Q: What are the starting molecules, and how do they fit together?

The target is a dinitrogenase iron-molybdenum cofactor biosynthesis domain-containing protein from a Deltaproteobacteria bacterium: MKIAIPTFGPRVSPRFDCAPCLLLFTLENGKVVGSENFSLQSWDRLQRLEKLKELGVHTLICGAIDGHSAQVLEDSRVRVISWVAGEAGEALRRFLEGRLRSGAELCPPCRRGRRRAGNCCGQKKSNRGGSP

The starting design is an 82-residue minibinder: SAVDEKADDFERNLSKMSDNAPIERKIALAEIFFFMFAEDNGYSQKIADRHWKKFKKEARGAKSKRELAKLFRKLLEELAAQ

Predicted structure:
């Protein structure tokens, strides 16, 4: 069983689509038997989804995720636990204890009206395309 | 303003949570919105984390969603004043 956590430093990344790194945990009998770290720095959303499928991820633990990405993953039988915050290690611990819940009943953050000066995973400032 | 927009976004999403939801769940929502704000506006992770740690202590004492929303707006304002 494989658990993926998009990360931003030690934290679960607040956004799935621009997380710079991915932690992958391999579980056997409810115990972590391996872990790997992948850089996603220059990857777009489609590449990220394909990577999760290639890795054989069973569960994604993430922050905010757009509805399309969540649906693609669910259609590929990847369980999505979204709107998770805090340190990635703590999120994994709560998952292993059966205590990690998705915030799926919450609305995604509204991106309309946001203006960004910097990049989020390669996005450009010239015309805000921050919609999911 | 970017502060007003993010604070309003947080408050709107917070209003959809049960009043009885655990405070830690409300704080988790705030963490997501705050670090999105910090990333969107180019604040260093180190500076943002310092402000977040202070807020988290205060937020655990919040008695209502309204109080938490006020603390969150103050958090954004303090980061923006850097």

A: Every structure and effect here comes from computer prediction rather than measurement. The binder lays its second helix across target loops, with L29, I32, F35 and M36 against a surface formed by the target's W83, A85, P14, R11 and R15. The binder's E31 and D49 form salt bridges with target R11, while D40 pairs with R15. This design is the first incumbent, the running best against which each variant is compared.

Q: Binder E31, in helix 2, pairs with target R11, rests on A85 and hydrogen-bonds to the G86 backbone. Suppose E31T were introduced. What would happen to binding?

A: It would probably weaken greatly, and no reliable bound arrangement emerges. Threonine is short and uncharged, so it presumably cannot bridge the arginine and the backbone as glutamate does.

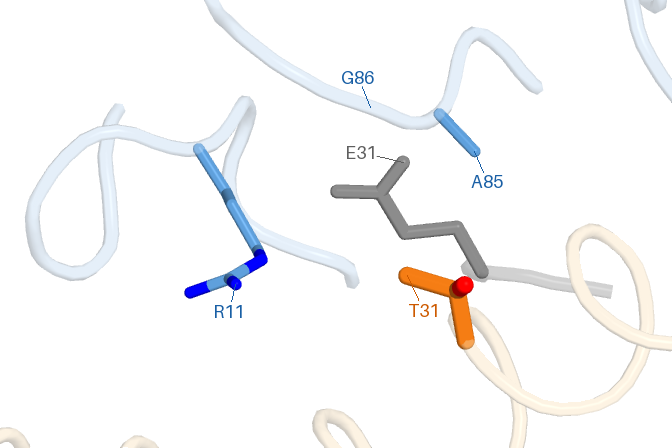
E31T beside target R11, A85 and G86, with the old side chain gray, the new one orange and target residues blue. The close-ups each come from a single predicted structure, whose polar contacts are dashed; the text goes by what most predictions agree on, which may be fewer bonds.

Q: Binder I32 lies against target W83 and A85, and Q45, in helix 3, against F8. How do I32Y and Q45Y together affect recognition?

A: Predicted recognition looks essentially the same, so the incumbent stays. Y45 spreads over target F8 through R11, but Y32 only grazes its neighbours, including P14 and W83. The binder shifts: F35 and A38 reach target F8 and E39 hydrogen-bonds to S13, while L29 leaves W83 and E31 leaves A85 and G86. Gains and losses may cancel.

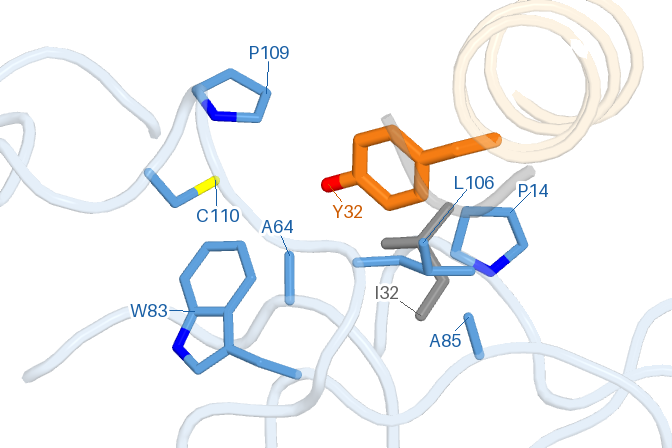
I32Y among target residues including P14, W83, A85 and L106.

Q: True or false: I32A, at that same contact with target W83 and A85, would boost affinity.

A: False; predicted affinity falls sharply, and the model cannot place the binder with confidence. Alanine probably leaves a hydrophobic gap that isoleucine fills and tyrosine can partly cover.

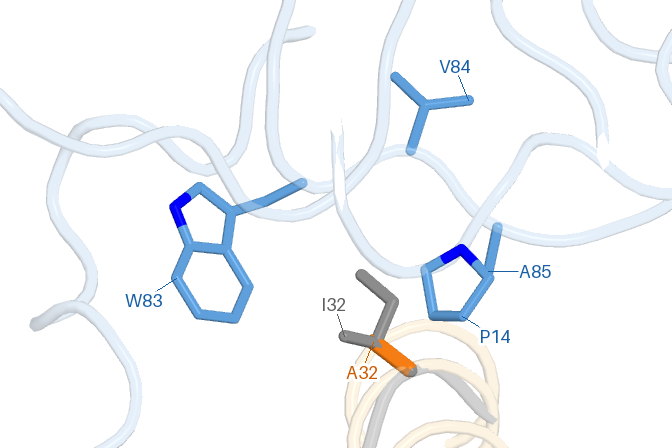
I32A overlaid on the earlier pose, with target P14, W83, V84 and A85.

Q: Binder D49, in helix 3, forms a salt bridge with target R11. Is D49Q favourable or unfavourable?

A: Unfavourable in the prediction, with no dependable docking. Glutamine can hydrogen-bond but has no charge, which suggests that R11 benefits from a second acidic partner.

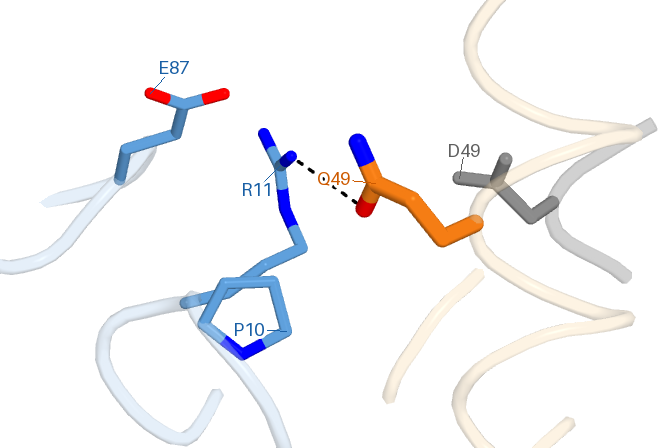
D49Q near target P10, R11 and E87.

Q: Binder F35 sits against target R11 and P14, and Q45 against F8. What would happen with F35Y and Q45Y together?

A: Binding would probably weaken, and the placement becomes uncertain. The hydroxyl added at 35 may be hard to accommodate in a packed spot, but this pair doesn't isolate either mutation.

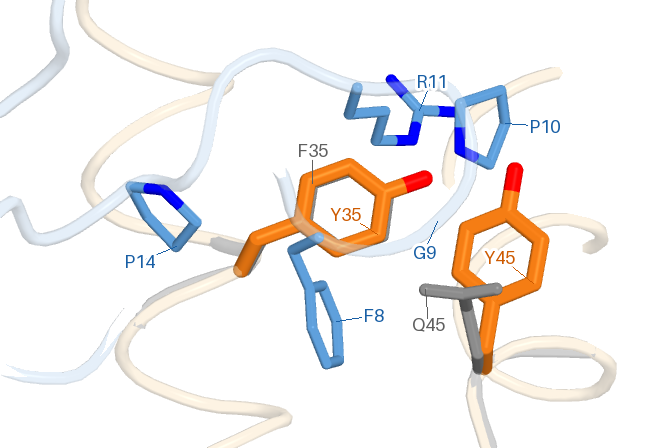
F35Y and Q45Y overlaid on the earlier pose, with target F8, P10, R11 and P14.

Q: Binder R25, early in helix 2, pairs with target E105. Can you help me understand the effect of R25Y on recognition?

A: Predicted recognition suffers badly, leaving no trustworthy complex. Tyrosine cannot supply the positive charge that complements E105, which is a plausible cause.

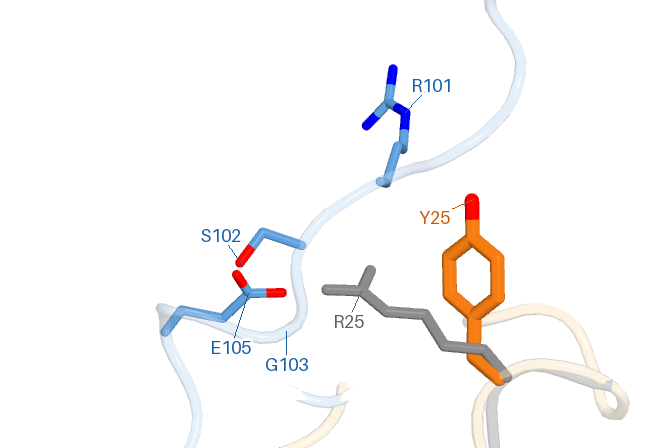
R25Y overlaid on the earlier pose, near target R101, S102, G103 and E105.

Q: Back to binder E31 and its contacts with target R11, A85 and G86. True or false: E31W would raise affinity.

A: False; computed affinity drops steeply, without a settled binding mode. A large ring is evidently no substitute for the carboxylate, and it may also crowd the loops.

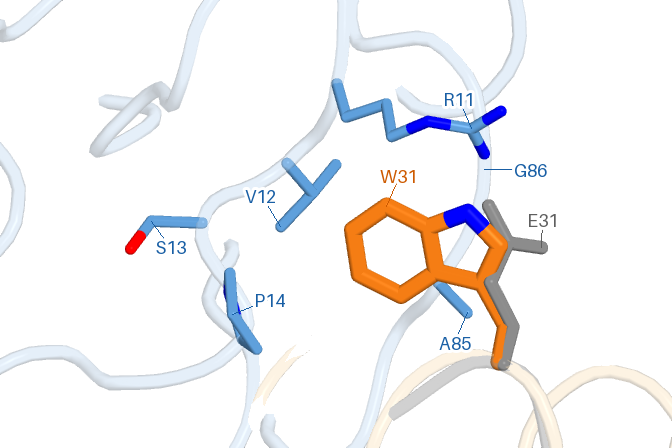
E31W overlaid on the earlier pose, with target R11, P14, A85 and G86.

Q: Binder A28 just brushes target A85, one helical turn from E31 and its salt bridge to R11. Is A28V with E31H favourable or unfavourable?

A: Strongly unfavourable by prediction, and the binder finds no convincing position. Histidine lacks the negative charge, in keeping with the other replacements at 31, though valine's share cannot be separated.

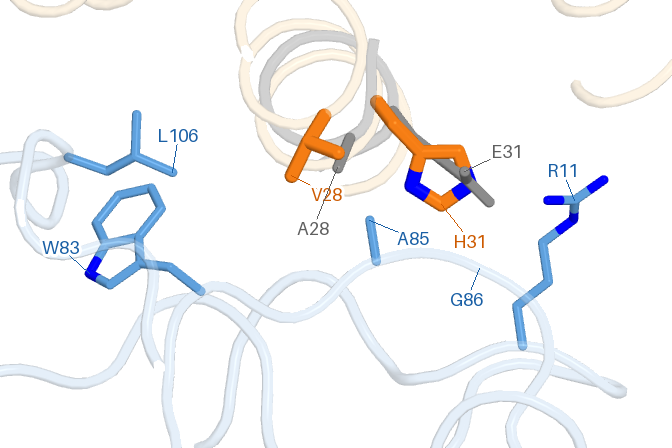
A28V and E31H near target R11, W83, A85 and G86.

Q: Suppose E31I replaced that glutamate beside target R11, A85 and G86. What then?

A: Binding would likely be much weaker, again with no reliable arrangement. Isoleucine could pack against A85, but offers neither a salt bridge nor a side-chain hydrogen bond. Every replacement here removes the carboxylate, so that is the likeliest explanation.

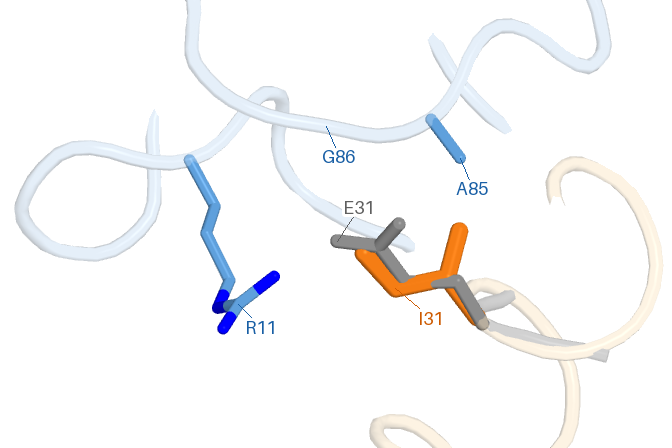
E31I overlaid on the earlier pose, with target R11, A85 and G86.

Q: Binder M17, in a loop, rests on target L106. What does M17E do to recognition?

A: It looks essentially unchanged in the model. The binder shifts, and E17 merely skims target A104. The L106 contact seems dispensable, but the mutation earns no place in the incumbent.

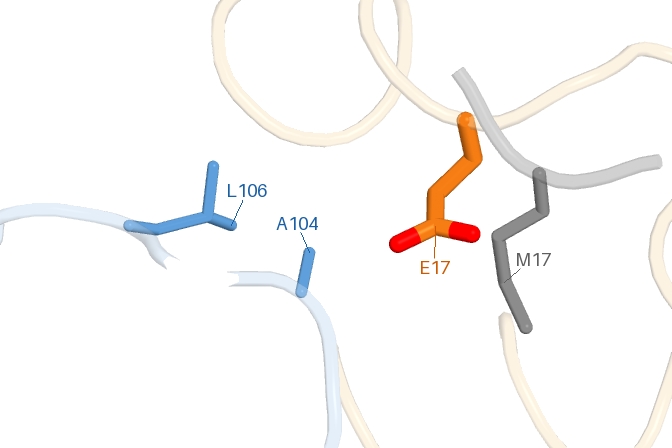
M17E with target A104 and L106.

Q: True or false: R25I, replacing the binder's partner for target E105, would boost affinity.

A: False; expected affinity falls a long way, and the docking is unresolved. Both an aromatic and an aliphatic replacement fare badly, pointing to the lost charge, although an effect on the binder's own fold is possible.

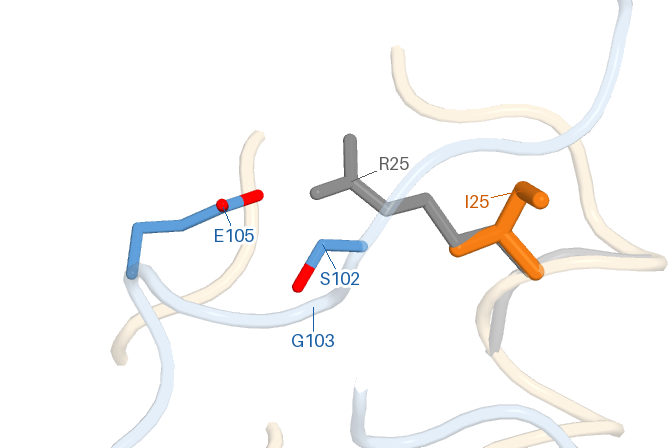
R25I overlaid on the earlier pose, with target S102, G103 and E105.

Q: Binder F35 touches target R11 and P14, and D40 pairs with R15. Is F35Y with D40E favourable or unfavourable?

A: Predicted to be unfavourable, with no secure placement. D40E keeps the charge but lengthens the side chain. Both variants containing F35Y lose ground, which casts suspicion on that mutation, though it never appears alone.

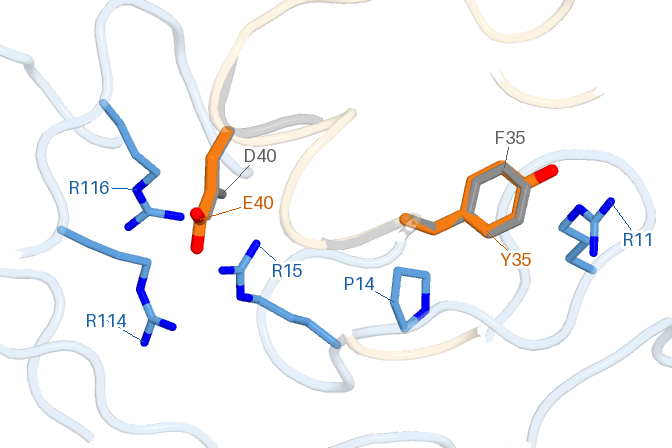
F35Y and D40E overlaid on the earlier pose, with target R11, P14 and R15.

Q: Binder N13, in helix 1, lies against target C107. What would N13Q do to binding?

A: Probably little at all. The binder moves and Q13 keeps no lasting contact with the target, so this position appears to contribute little. The starting design remains the incumbent.

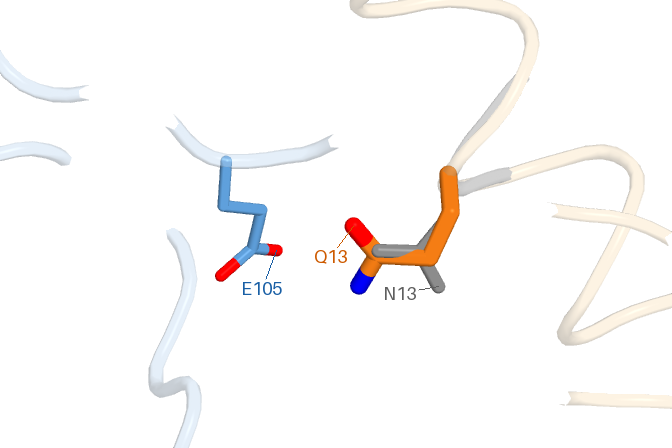
N13Q near target E105, with the old binder overlaid on the new pose.

Q: Binder A38, in helix 2, has no persistent target contact. How does A38V affect recognition?

A: Predicted recognition improves, and this variant becomes the incumbent. V38 packs against target F8. Its two extra methyl groups probably close a gap to the aromatic ring, extending the hydrophobic interface.

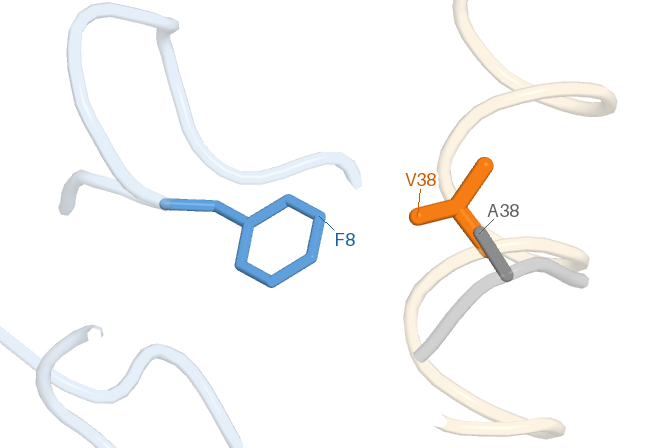
A38V beside target F8.

Q: Binder K70, in helix 4, makes no lasting contact with the target. True or false: adding K70R would boost affinity.

A: False; modelled affinity stays level, and the mutation is not kept. The pose shifts, but R70 also stays clear of the target, as might be expected for a conservative swap away from the interface.

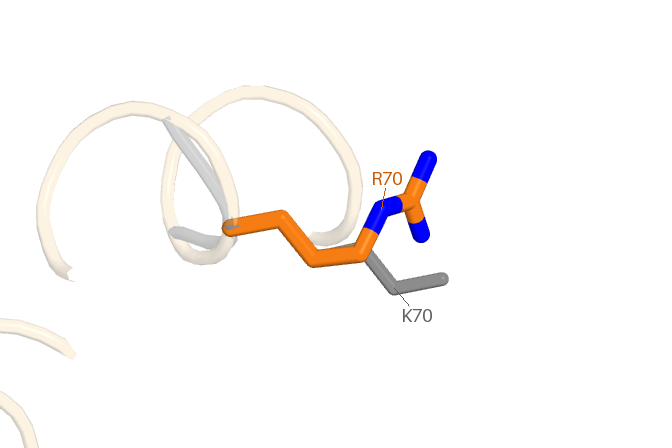
K70R with the old binder overlaid on the new pose and no target residue near enough to draw.

Q: In the incumbent, E39 in helix 2 touches target F8 and pairs with R15, while H51 in helix 3 has no stable target contact. Is E39M with H51F favourable or unfavourable?

A: Strongly favourable in the prediction, and both join A38V in the incumbent. M39 gives up the salt bridge and nestles against target F8, P14 and C121, a largely nonpolar patch that plausibly suits methionine better. F51 stays off the target but might influence the binder's own packing, so the gain belongs to the pair.

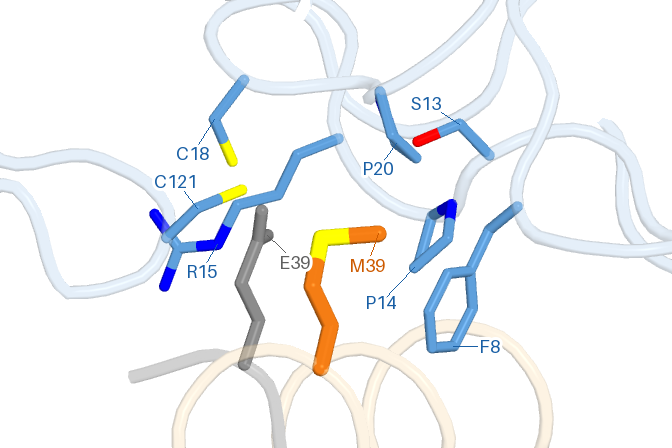
E39M among target residues including F8, P14, R15 and C121.

Q: Binder Q45 still rests on target F8. Suppose Q45Y alone were added to this incumbent. What would happen?

A: Probably little change in binding, so Q45 stays. Y45 contacts target F8, P10 and R11 and hydrogen-bonds to R11, and a shift restores the bond from binder E31 to the G86 backbone. The contacts don't explain why these additions bring no gain.

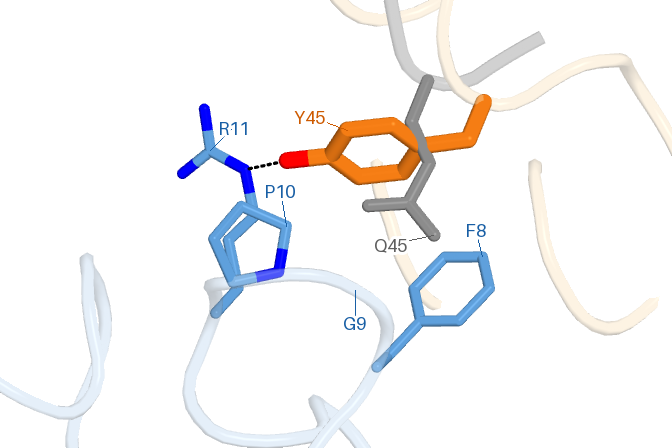
Q45Y with target F8, G9, P10 and R11.

Q: Which design is best overall?

A: The one carrying A38V, E39M and H51F, which has a confidently modelled interface and is predicted to bind far better than the start.

Its sequence is: SAVDEKADDFERNLSKMSDNAPIERKIALAEIFFFMFVMDNGYSQKIADRFWKKFKKEARGAKSKRELAKLFRKLLEELAAQ

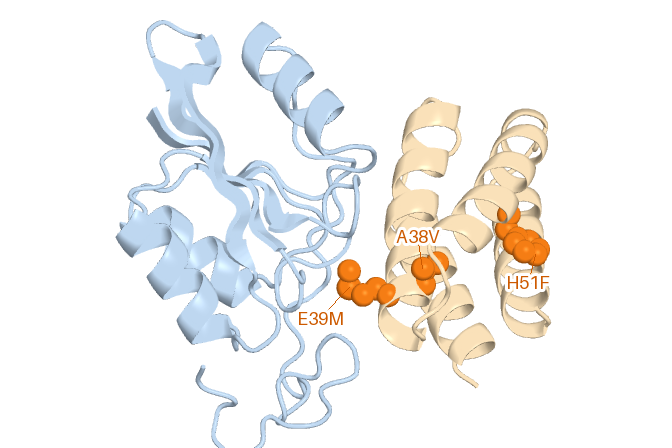
The final complex, with the target pale blue, the binder pale orange and the side chains that differ from the start as orange spheres.

Q: What does this target want from a binder?

A: The predictions favour a hydrophobic face on helix 2, flanked by acidic residues. Binder L29, I32 and F33 cover target W83, while F35 and M36 sit on P14. Position 32 appears to need bulk. Target F8 favours more nonpolar company: valine at binder 38, and methionine at 39, whose support comes only alongside H51F.

Target R11 is best served by acids at both binder 31 and 49, and D40 supplies a partner for R15. Arginine is also favoured at binder 25, although its salt bridge to E105 is not evident in the final model.

The predictions argue against removing the charges at 25, 31 or 49, shrinking I32 to alanine and, less certainly, putting tyrosine at 35. The substitutions tried at 13, 17 and 70 make little difference, and the extra contacts of tyrosine at 45 bring no predicted benefit.